An arginine lies among the loops of this site, a positive charge in a surface otherwise rich in aromatic and small side chains. The target is an aminotransferase class I/classII large domain-containing protein from a Dehalococcoidia bacterium, and the binder is an antibody Fv. All structures and outcomes here come from a structure prediction model, so real binding may differ.

Target sequence: MMEKFRIRRKIVHEGLNSIEGIDCRLPLGAFYAFPNISGTGLTSSEFAGKAFDEYGVALLSGTAFGKYGDNYIRISFANSEDNLSLAIDRLSKMIKDLH

Starting Fv: VH: QVQLQQSGPGLVKPSGTLSLTCAVSGASISDGIPWSWVRQSPGRGLEWIGGIAGGGEPAYSPSLKSRVTMSVDQPKNQFSLHLTSVTAADTAVYYCARFGLGFDYWGQGTLVTVSS VL: DIQLTQSPSSLSVSVGDRVTITCRASQAIYYELAWYQQKPGKAPKLLLYAAAFLQSGVPSRFSGSGSGTDFTLTISSLQPEDFATYYCQHSIYGIFFGGGTKVEIK

This is the structural model for those sequences.
């Protein structure tokens, strides 16, 4: 139980930070993370929409508080290790395809 | 383990200022997760008032922006709501809440009545 | 601003019934929808986030579906503690709640 959480956290934290333009703090005890995606050149809504529509990755935008959240997305760990790794791979491909 | 405890007066005169405080235990208000005020009334339902974003910036509902301010008392681990120029339309139950992937922790609620 | 319309506004049901509540957004909100349960005199309680993900501690009889504009909360077999009002909420460039659906004993 705790071991699976630690593995999922590592996959998400290290995976997101390996992607150009994404900076993710280590998640603090919750089943979710709030990476900064400002370095990608996309707004939060553009990132979330493109991830879903074109790469099949469902994640939440940071736009609840208006434009202050345009640099962030919200990601849940509530998924299998394989699915989290696949999502990271798809997001990496998405960012590479922008260039 | 996260608990939100509200305090403040439940009766406010018209044209006065509504002031409420939310004391947080089990988490730091500076932890990067947004903290909000939400109100509920029979005529308006649940309505987001505003919040403190993860970086400490306030954000306010456009419909209330001209009358609302929020503040943080970091040493006391508290955040507060001030709503000015109140009318009977501001009578509601006011909640503080934390916004993670949704509003996962809520205060107990405070009924504020605007009446002379 | 993206409006949320819940239906029905109320329903009368019996313990054991399957309950379905809908929430419709006036524009696409992807998966950015949460569901809450509220009992009289209490704060709302988060049931689901991101349309279909159960919050910790929520019984598996609660499920959510939908994406885009049309969303559904389902209670597979209603229990006595499930009589309450249910709200949907989206978080796209602002925070907005539906009008609520009151689930009452028949």
């Amino acid at each position: 139980m705790m071991e699976k959480f630690r593995i999922r956290r590592k996959i998400v934290h290290e995976g997101l930070n390996s992607i150009e333009g994404i900076d993710c703090r280590l998640p603090l005890g919750a089943f979710y993370a709030f990476p900064n995606i400002s370095g990608t050149g996309l707004t939060s809504s553009e990132f979330a929409g493109k991830a879903f529509d074109e790469y099949g990755v469902a994640l939440l935008s940071g736009t609840a508080f208006g434009k202050y959240g345009d640099n962030y997305i919200r990601i849940s760990f509530a998924n299998s290790e394989d699915n989290l790794s696949l999502a990271i791979d798809r997001l990496s491909k998405m960012i590479k395809d922008l260039h | 383990q996260v608990q939100l405890q509200q305090s403040g007066p439940g009766l406010v005169k018209p044209s006065g200022t509504l002031s409420l405080t939310c004391a947080v235990s089990g988490a730091s208000i500076s932890d990067g997760i947004p903290w909000s005020w939400v109100r509920q009334s029979p005529g308006r339902g649940l309505e987001w008032i505003g919040g403190i974003a993860g970086g400490g910036e306030p954000a306010y509902s456009p419909s209330l922006k001209s009358r609302v301010t929020m503040s943080v008392d970091q040493p006391k681990n508290q955040f507060s709501l001030h709503l000015t120029s109140v009318t009977a339309a501001d009578t509601a139950v006011y909640y503080c809440a934390r916004f993670g992937l949704g509003f996962d922790y809520w205060g107990q609620g405070t009924l504020v009545t605007v009446s002379s | 601003d993206i409006q949320l319309t819940q239906s029905p506004s109320s329903l009368s049901v019996s313990v054991g019934d399957r309950v379905t509540i809908t929430c419709r957004a006036s524009q696409a909100i992807y998966y950015e929808l949460a569901w809450y349960q509220q009992k009289p005199g209490k704060a709302p309680k988060l049931l689901l986030y991101a349309a279909a993900f159960l919050q910790s501690g929520v019984p598996s009889r609660f499920s959510g579906s939908g994406s885009g504009t049309d969303f559904t909360l389902t209670i597979s077999s209603l229990q006595p503690e499930d009589f309450a009002t249910y709200y949907c909420q989206h978080s796209i460039y602002g925070i907005f709640f539906g009008g609520g659906t009151k689930v009452e004993i028949k």

Heavy and light chain residues carry the prefixes H: and L:, and target residues have none. Numbering is sequential along each chain. Initially, the arginine, Arg74, forms a salt bridge with L:Glu32, while the heavy chain covers Tyr32 and Phe65, and CDR-L3 hydrogen bonds to Thr63 and Ala64. Each trial is compared with the parent sequence, the best design up to that point.

Trial 1 combines H:L101Y and L:G94L, and computed binding goes down sharply. In the parent sequence, H:Leu101 in CDR-H3 rests against Tyr32, Leu60, Arg74 and Ser76, and L:Gly94 in CDR-L3 makes backbone hydrogen bonds with Thr63 and Ala64. The variant cannot be placed reliably. Both substitutions add bulk, and either could be responsible.

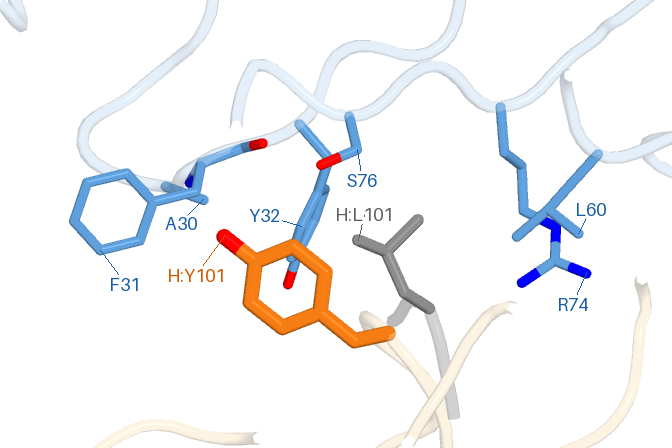
H:L101Y, overlaid on the parent's pose near Tyr32, Leu60 and Arg74, with the old side chain gray, the new one orange and target residues blue. The close-ups each come from a single predicted structure, whose polar contacts are dashed; the text goes by what most predictions agree on, which may be fewer bonds.

Trial 2 makes L:A50L in CDR-L2, which is predicted to be tolerated, with essentially no change. Leucine keeps alanine's contact with Leu60 and reaches Ala58. However, Arg74 loses its bonds to L:Glu32 and L:Ser91, and H:Phe99 leaves Phe65, perhaps cancelling the gain. The alanine stays.

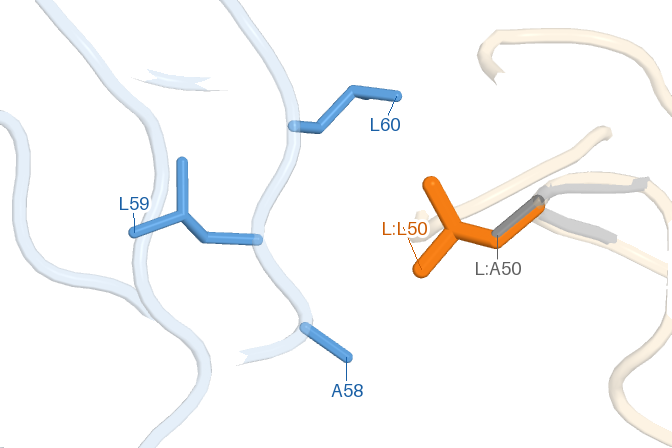
L:A50L beside Ala58, Leu59 and Leu60, with the old binder overlaid on the new pose.

In trial 3, H:I52F, L:Y93D and L:G94Y are together expected to reduce affinity. H:Ile52 only grazes Phe65, but L:Tyr93 hydrogen bonds to Thr63 and Asp70, and L:Gly94 adjoins it. No dependable pose emerges. An aspartate near Asp70 could be repelled, or the new rings could crowd the interface.

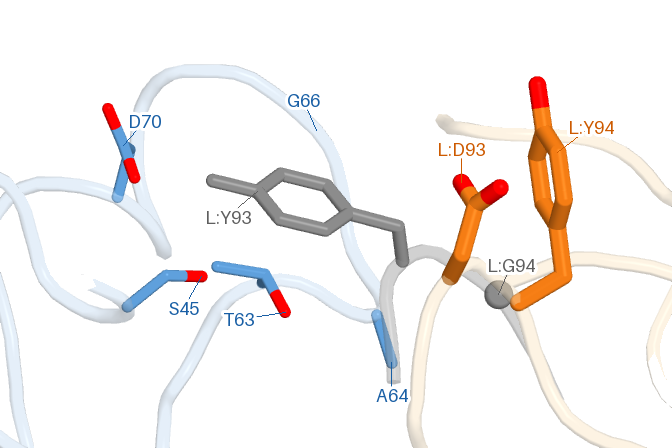
L:Y93D and L:G94Y with Thr63, Ala64 and Asp70.

Trial 4 introduces L:I92Y in CDR-L3, and computed binding goes up. Isoleucine merely brushes Ser61 and Thr63, whereas tyrosine lies against Ser45 on a helix. The longer side chain probably covers surface that was out of reach. This variant becomes the parent sequence.

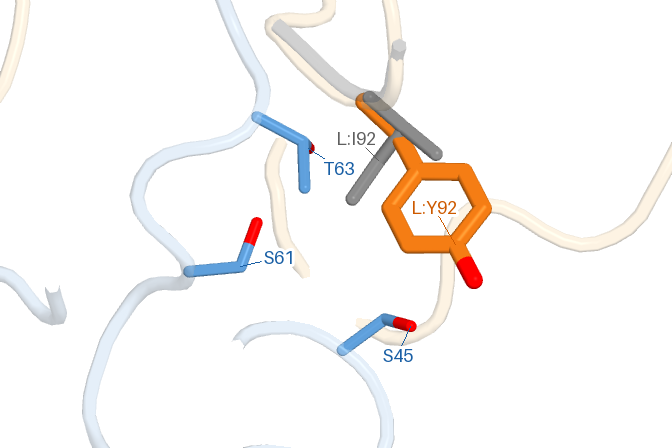
L:I92Y with Ser45, Ser61 and Thr63.

Trial 5 tests H:G32L in CDR-H1, which is predicted to be severely damaging. The glycine scarcely meets Phe34, yet with leucine the complex has no convincing arrangement. Contacts do not explain this; the loop may need glycine's backbone freedom.

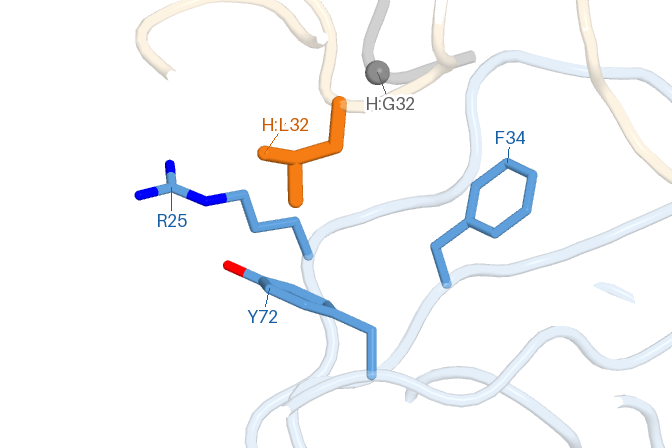
H:G32L near Arg25, Phe34 and Tyr72.

Trial 6 pairs L:S91G with L:Y93K, a combination expected to enhance affinity. Glycine gives up serine's hydrogen bond to Arg74, and lysine gives up tyrosine's to Asp70, but the backbone bonds to Ala64 and Thr63 survive. Elsewhere, H:Glu57 gains contact with Tyr68 and L:Tyr49 bonds to Ser76. This suggests that CDR-L3 grips largely through its backbone here. Both substitutions are carried forward.

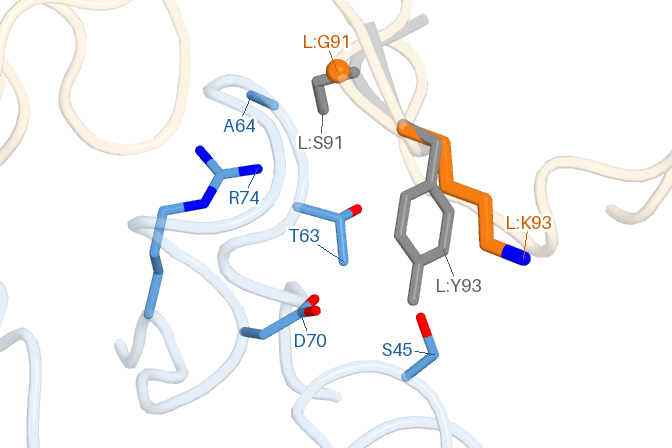
L:Y93K and L:S91G with Thr63, Ala64, Asp70 and Arg74.

In trial 7, H:L101Y is made alone, and computed binding goes down. Tyrosine retains leucine's partners, adds Ile75 and hydrogen bonds to the backbone of Arg74 and Ser76. Meanwhile, H:Asp104 loses Tyr32, L:Tyr49 loses Ser76 and L:Ala50 loses Leu60. The ring apparently wins its contacts at its neighbours' expense.

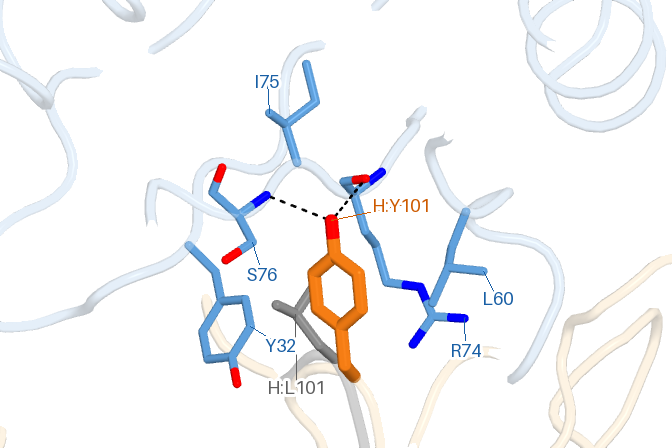
H:L101Y among Tyr32, Leu60, Arg74, Ile75 and Ser76.

Trial 8 changes CDR-H3 with H:F99V and H:D104R, and the pair is predicted to be highly damaging. H:Phe99 normally spans Ala64, Phe65 and Arg74, while H:Asp104 hydrogen bonds to Tyr32. The variant finds no reliable pose. Valine may leave a cavity, and the charge reversal may disturb the loop, but these effects cannot be separated.

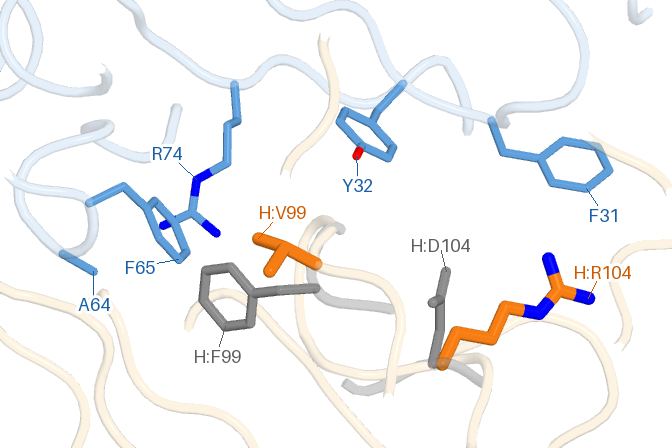
H:F99V and H:D104R with Tyr32, Ala64, Phe65 and Arg74.

With H:P34M in CDR-H1, trial 9 is expected to enhance affinity. Proline touches Phe34 and Phe65, and methionine only Phe65. H:Asp31 now reaches Leu28 and H:Ala53 reaches Tyr68, although H:Trp48, H:Asp104 and L:Lys93 lose contacts. This mixed exchange gives no clear explanation, but flexible methionine may let the heavy chain settle better. It joins the parent sequence.

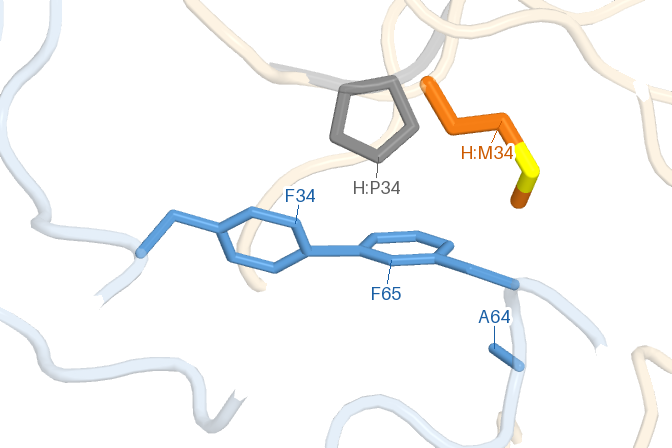
H:P34M beside Phe34, Ala64 and Phe65.

Trial 10 brings together H:A59V, L:G91A and L:Y92N, and computed binding goes down steeply. Valine in CDR-H2 adds Gly66 to its Phe65 contact. Alanine loses glycine's backbone bond with Ala64, and asparagine, like the tyrosine in this parent, makes only glancing contact. H:Phe99 also leaves Ala64, and H:Glu57 leaves Tyr68. Crowding around the Ala64 loop is plausible, though no single substitution can be blamed.

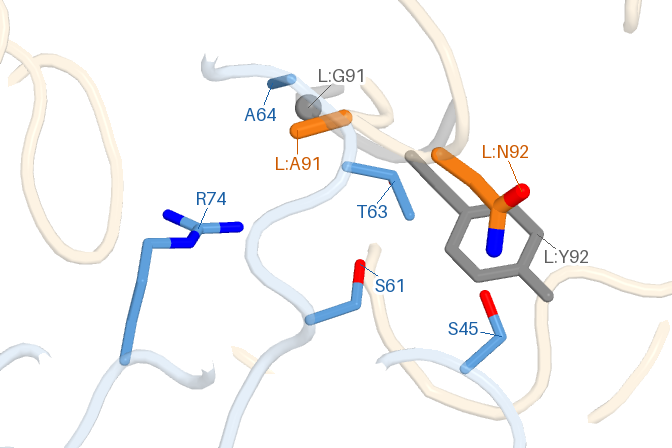
L:G91A and L:Y92N with Ser45, Thr63, Ala64 and Arg74.

In trial 11, H:G56E and L:Y31I are jointly predicted to be advantageous. Glutamate in CDR-H2 meets Tyr68, where glycine had no steady partner. Isoleucine in CDR-L1 keeps Phe52 and Ala58, a suitably nonpolar patch, while surrendering tyrosine's contacts with Leu59 and Leu60. H:Asp31 and H:Ala59 also lose contacts. Which substitution helps is unresolved, and both are kept.

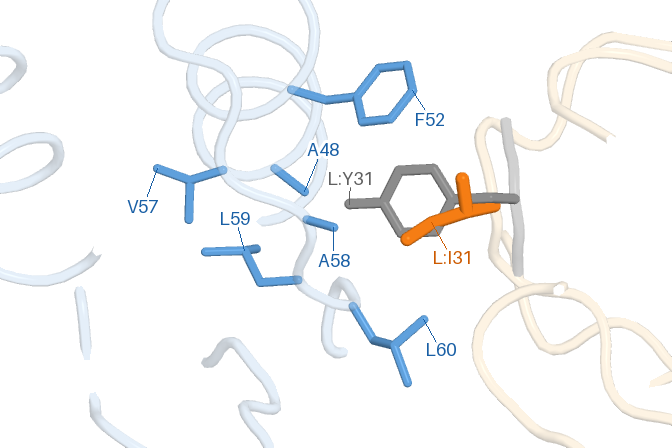
L:Y31I with Phe52, Ala58, Leu59 and Leu60.

Trial 12 makes H:I33P, H:R98K and L:I95V, and computed binding goes up. Isoleucine at H:33 touches Tyr32, whereas proline nestles against Tyr32, Phe34 and Phe65, in keeping with proline's liking for aromatic faces. H:Lys98 stays peripheral and L:Val95 retains Ala64, while H:Glu56 releases Tyr68 and H:Phe99 releases Arg74. Proline is a plausible contributor, but it is not tested alone. All three enter the parent sequence.

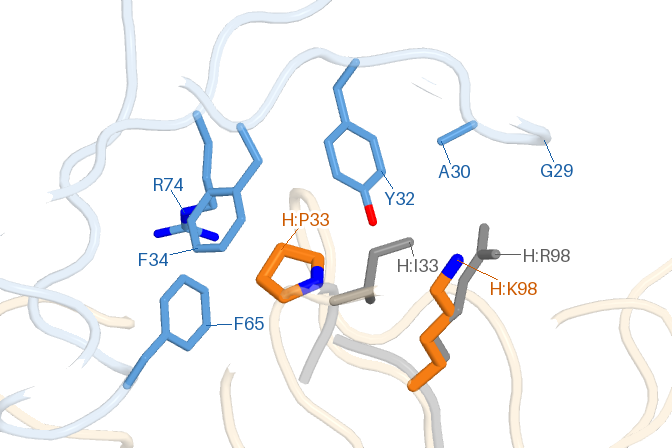
H:I33P and H:R98K with Tyr32, Phe34 and Phe65.

Trial 13 removes a hydroxyl from CDR-L1 with L:Y30F, which is expected to reduce affinity greatly. Either ring sits against Gly49. H:Glu57 loses Tyr68 and H:Phe99 regains Arg74, but these shifts hardly account for so large an effect.

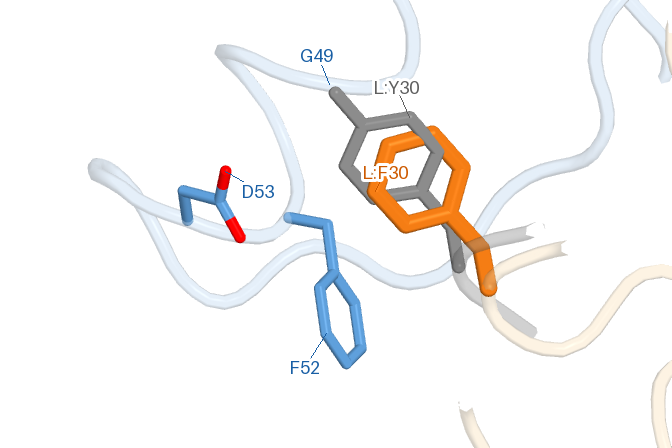
L:Y30F near Gly49, Phe52 and Asp53.

For trial 14, H:P33L is combined with L:E32L, and computed binding goes down drastically. The parent's proline fits the aromatic cluster, and its glutamate bonds to Ser61 and pairs with Arg74. The variant has no trustworthy pose. Leucine cannot supply those polar bonds, a likely cost, although losing proline may also matter.

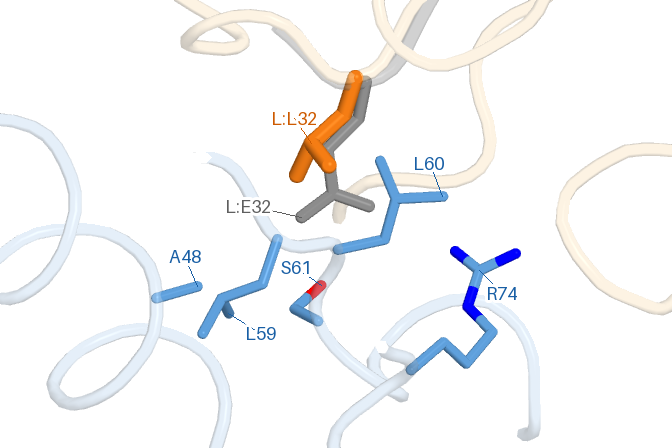
L:E32L, overlaid on the parent's pose, with Leu60, Ser61 and Arg74.

Trial 15 tests H:L101D, which is predicted to be very damaging. Aspartate keeps Tyr32 and bonds to Arg74 through its backbone, but forms no salt bridge and abandons Leu60 and Ser76. H:Ala53 also loses Phe65. Taken with the tyrosine result, this suggests that the pocket prefers a nonpolar side chain of moderate size.

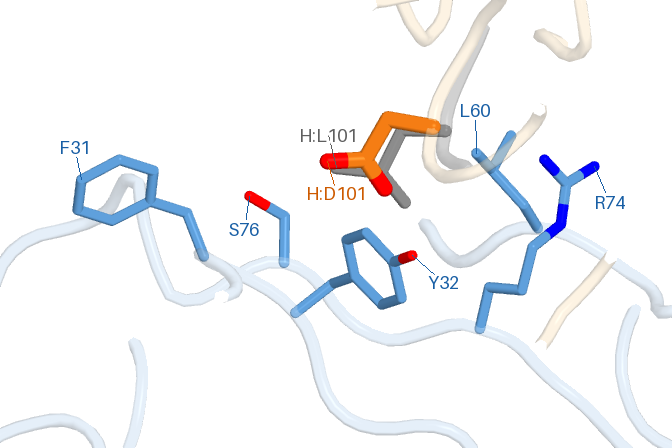
H:L101D with Tyr32, Leu60, Arg74 and Ser76.

In trial 16, H:A59L is expected to reduce affinity substantially. Leucine presses on Phe65 and Gly66, which alanine only skims, while H:Ala53 loses Tyr68 and L:Val95 loses Ala64. The extra bulk may wedge the surfaces apart, a reading that also fits the earlier valine variant.

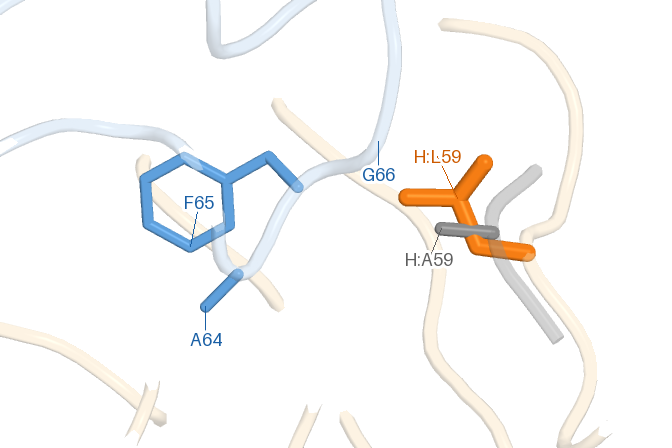
H:A59L against Ala64, Phe65 and Gly66.

Trial 17 pairs L:Y92D with L:K93S, and computed binding goes down heavily. In the parent sequence, tyrosine covers Ser45 and lysine lies along Thr63, bonding through its backbone. The variant's position is uncertain. Shorter side chains may leave this edge uncovered, and the added negative charge may be unwelcome near Asp70.

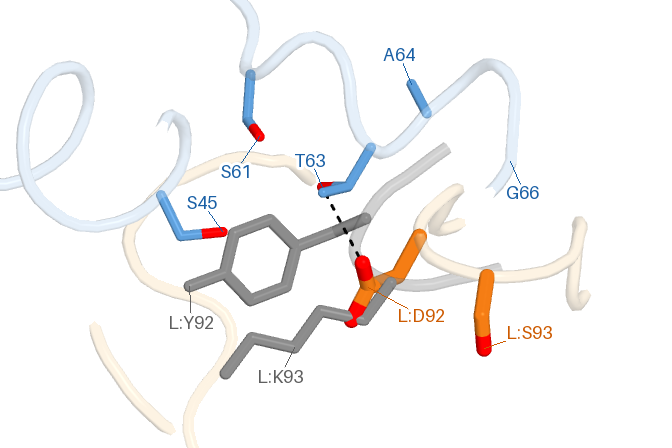
L:Y92D and L:K93S with Ser45, Ser61 and Thr63.

Trial 18 makes L:G94W, which is predicted to be strongly damaging. Glycine now only lightly touches Thr63 and Ala64, yet tryptophan leaves no credible pose. As with the leucine and tyrosine variants, the turn may lack room for a large side chain or need glycine's flexibility.

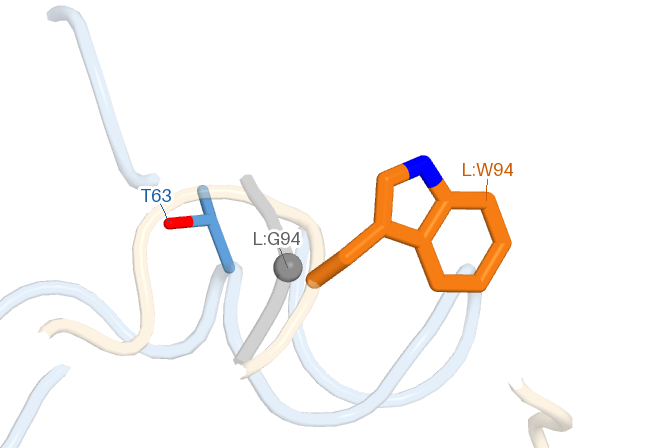
L:G94W near Thr63, overlaid on the parent's pose.

The best design is the one from trial 12, with a confidently modelled interface and far better predicted binding than the start. It carries H:I33P, H:P34M, H:G56E, H:R98K, L:Y31I, L:S91G, L:I92Y, L:Y93K and L:I95V.

Final Fv: VH: QVQLQQSGPGLVKPSGTLSLTCAVSGASISDGPMWSWVRQSPGRGLEWIGGIAGGEEPAYSPSLKSRVTMSVDQPKNQFSLHLTSVTAADTAVYYCAKFGLGFDYWGQGTLVTVSS VL: DIQLTQSPSSLSVSVGDRVTITCRASQAIYIELAWYQQKPGKAPKLLLYAAAFLQSGVPSRFSGSGSGTDFTLTISSLQPEDFATYYCQHGYKGVFFGGGTKVEIK

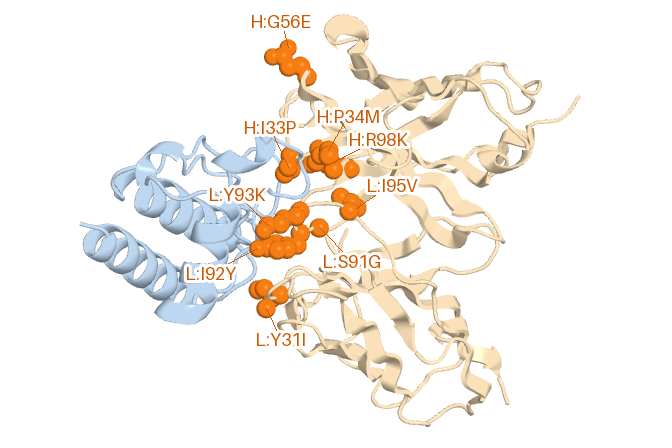
The whole final complex, with the target pale blue, the binder pale orange and side chains that differ from the start as orange spheres.

The predictions favor nonpolar cover for the target's Tyr32, Phe34 and Phe65, supplied by H:Pro33, H:Met34 and H:Phe99, and a medium aliphatic side chain, H:Leu101, between Tyr32 and Leu60. Ser61 and Arg74 are matched by the acidic L:Glu32, and Arg74 also by the backbone of H:Gly100. Along Thr63 and Ala64, the favored designs use backbone hydrogen bonds from L:Gly91 and L:Lys93. At the helical edge, they place tyrosines at L:30 and L:92 against Gly49 and Ser45, and the nonpolar L:Ile31 against Phe52. Several of these preferences rest on combined substitutions and remain tentative.

The predictions disfavor bulk at H:32, H:59 and L:94, tyrosine or aspartate at H:101, and removal of the L:Tyr30 hydroxyl. On this target, a new contact appears worthwhile mainly when the surrounding loops can accommodate it.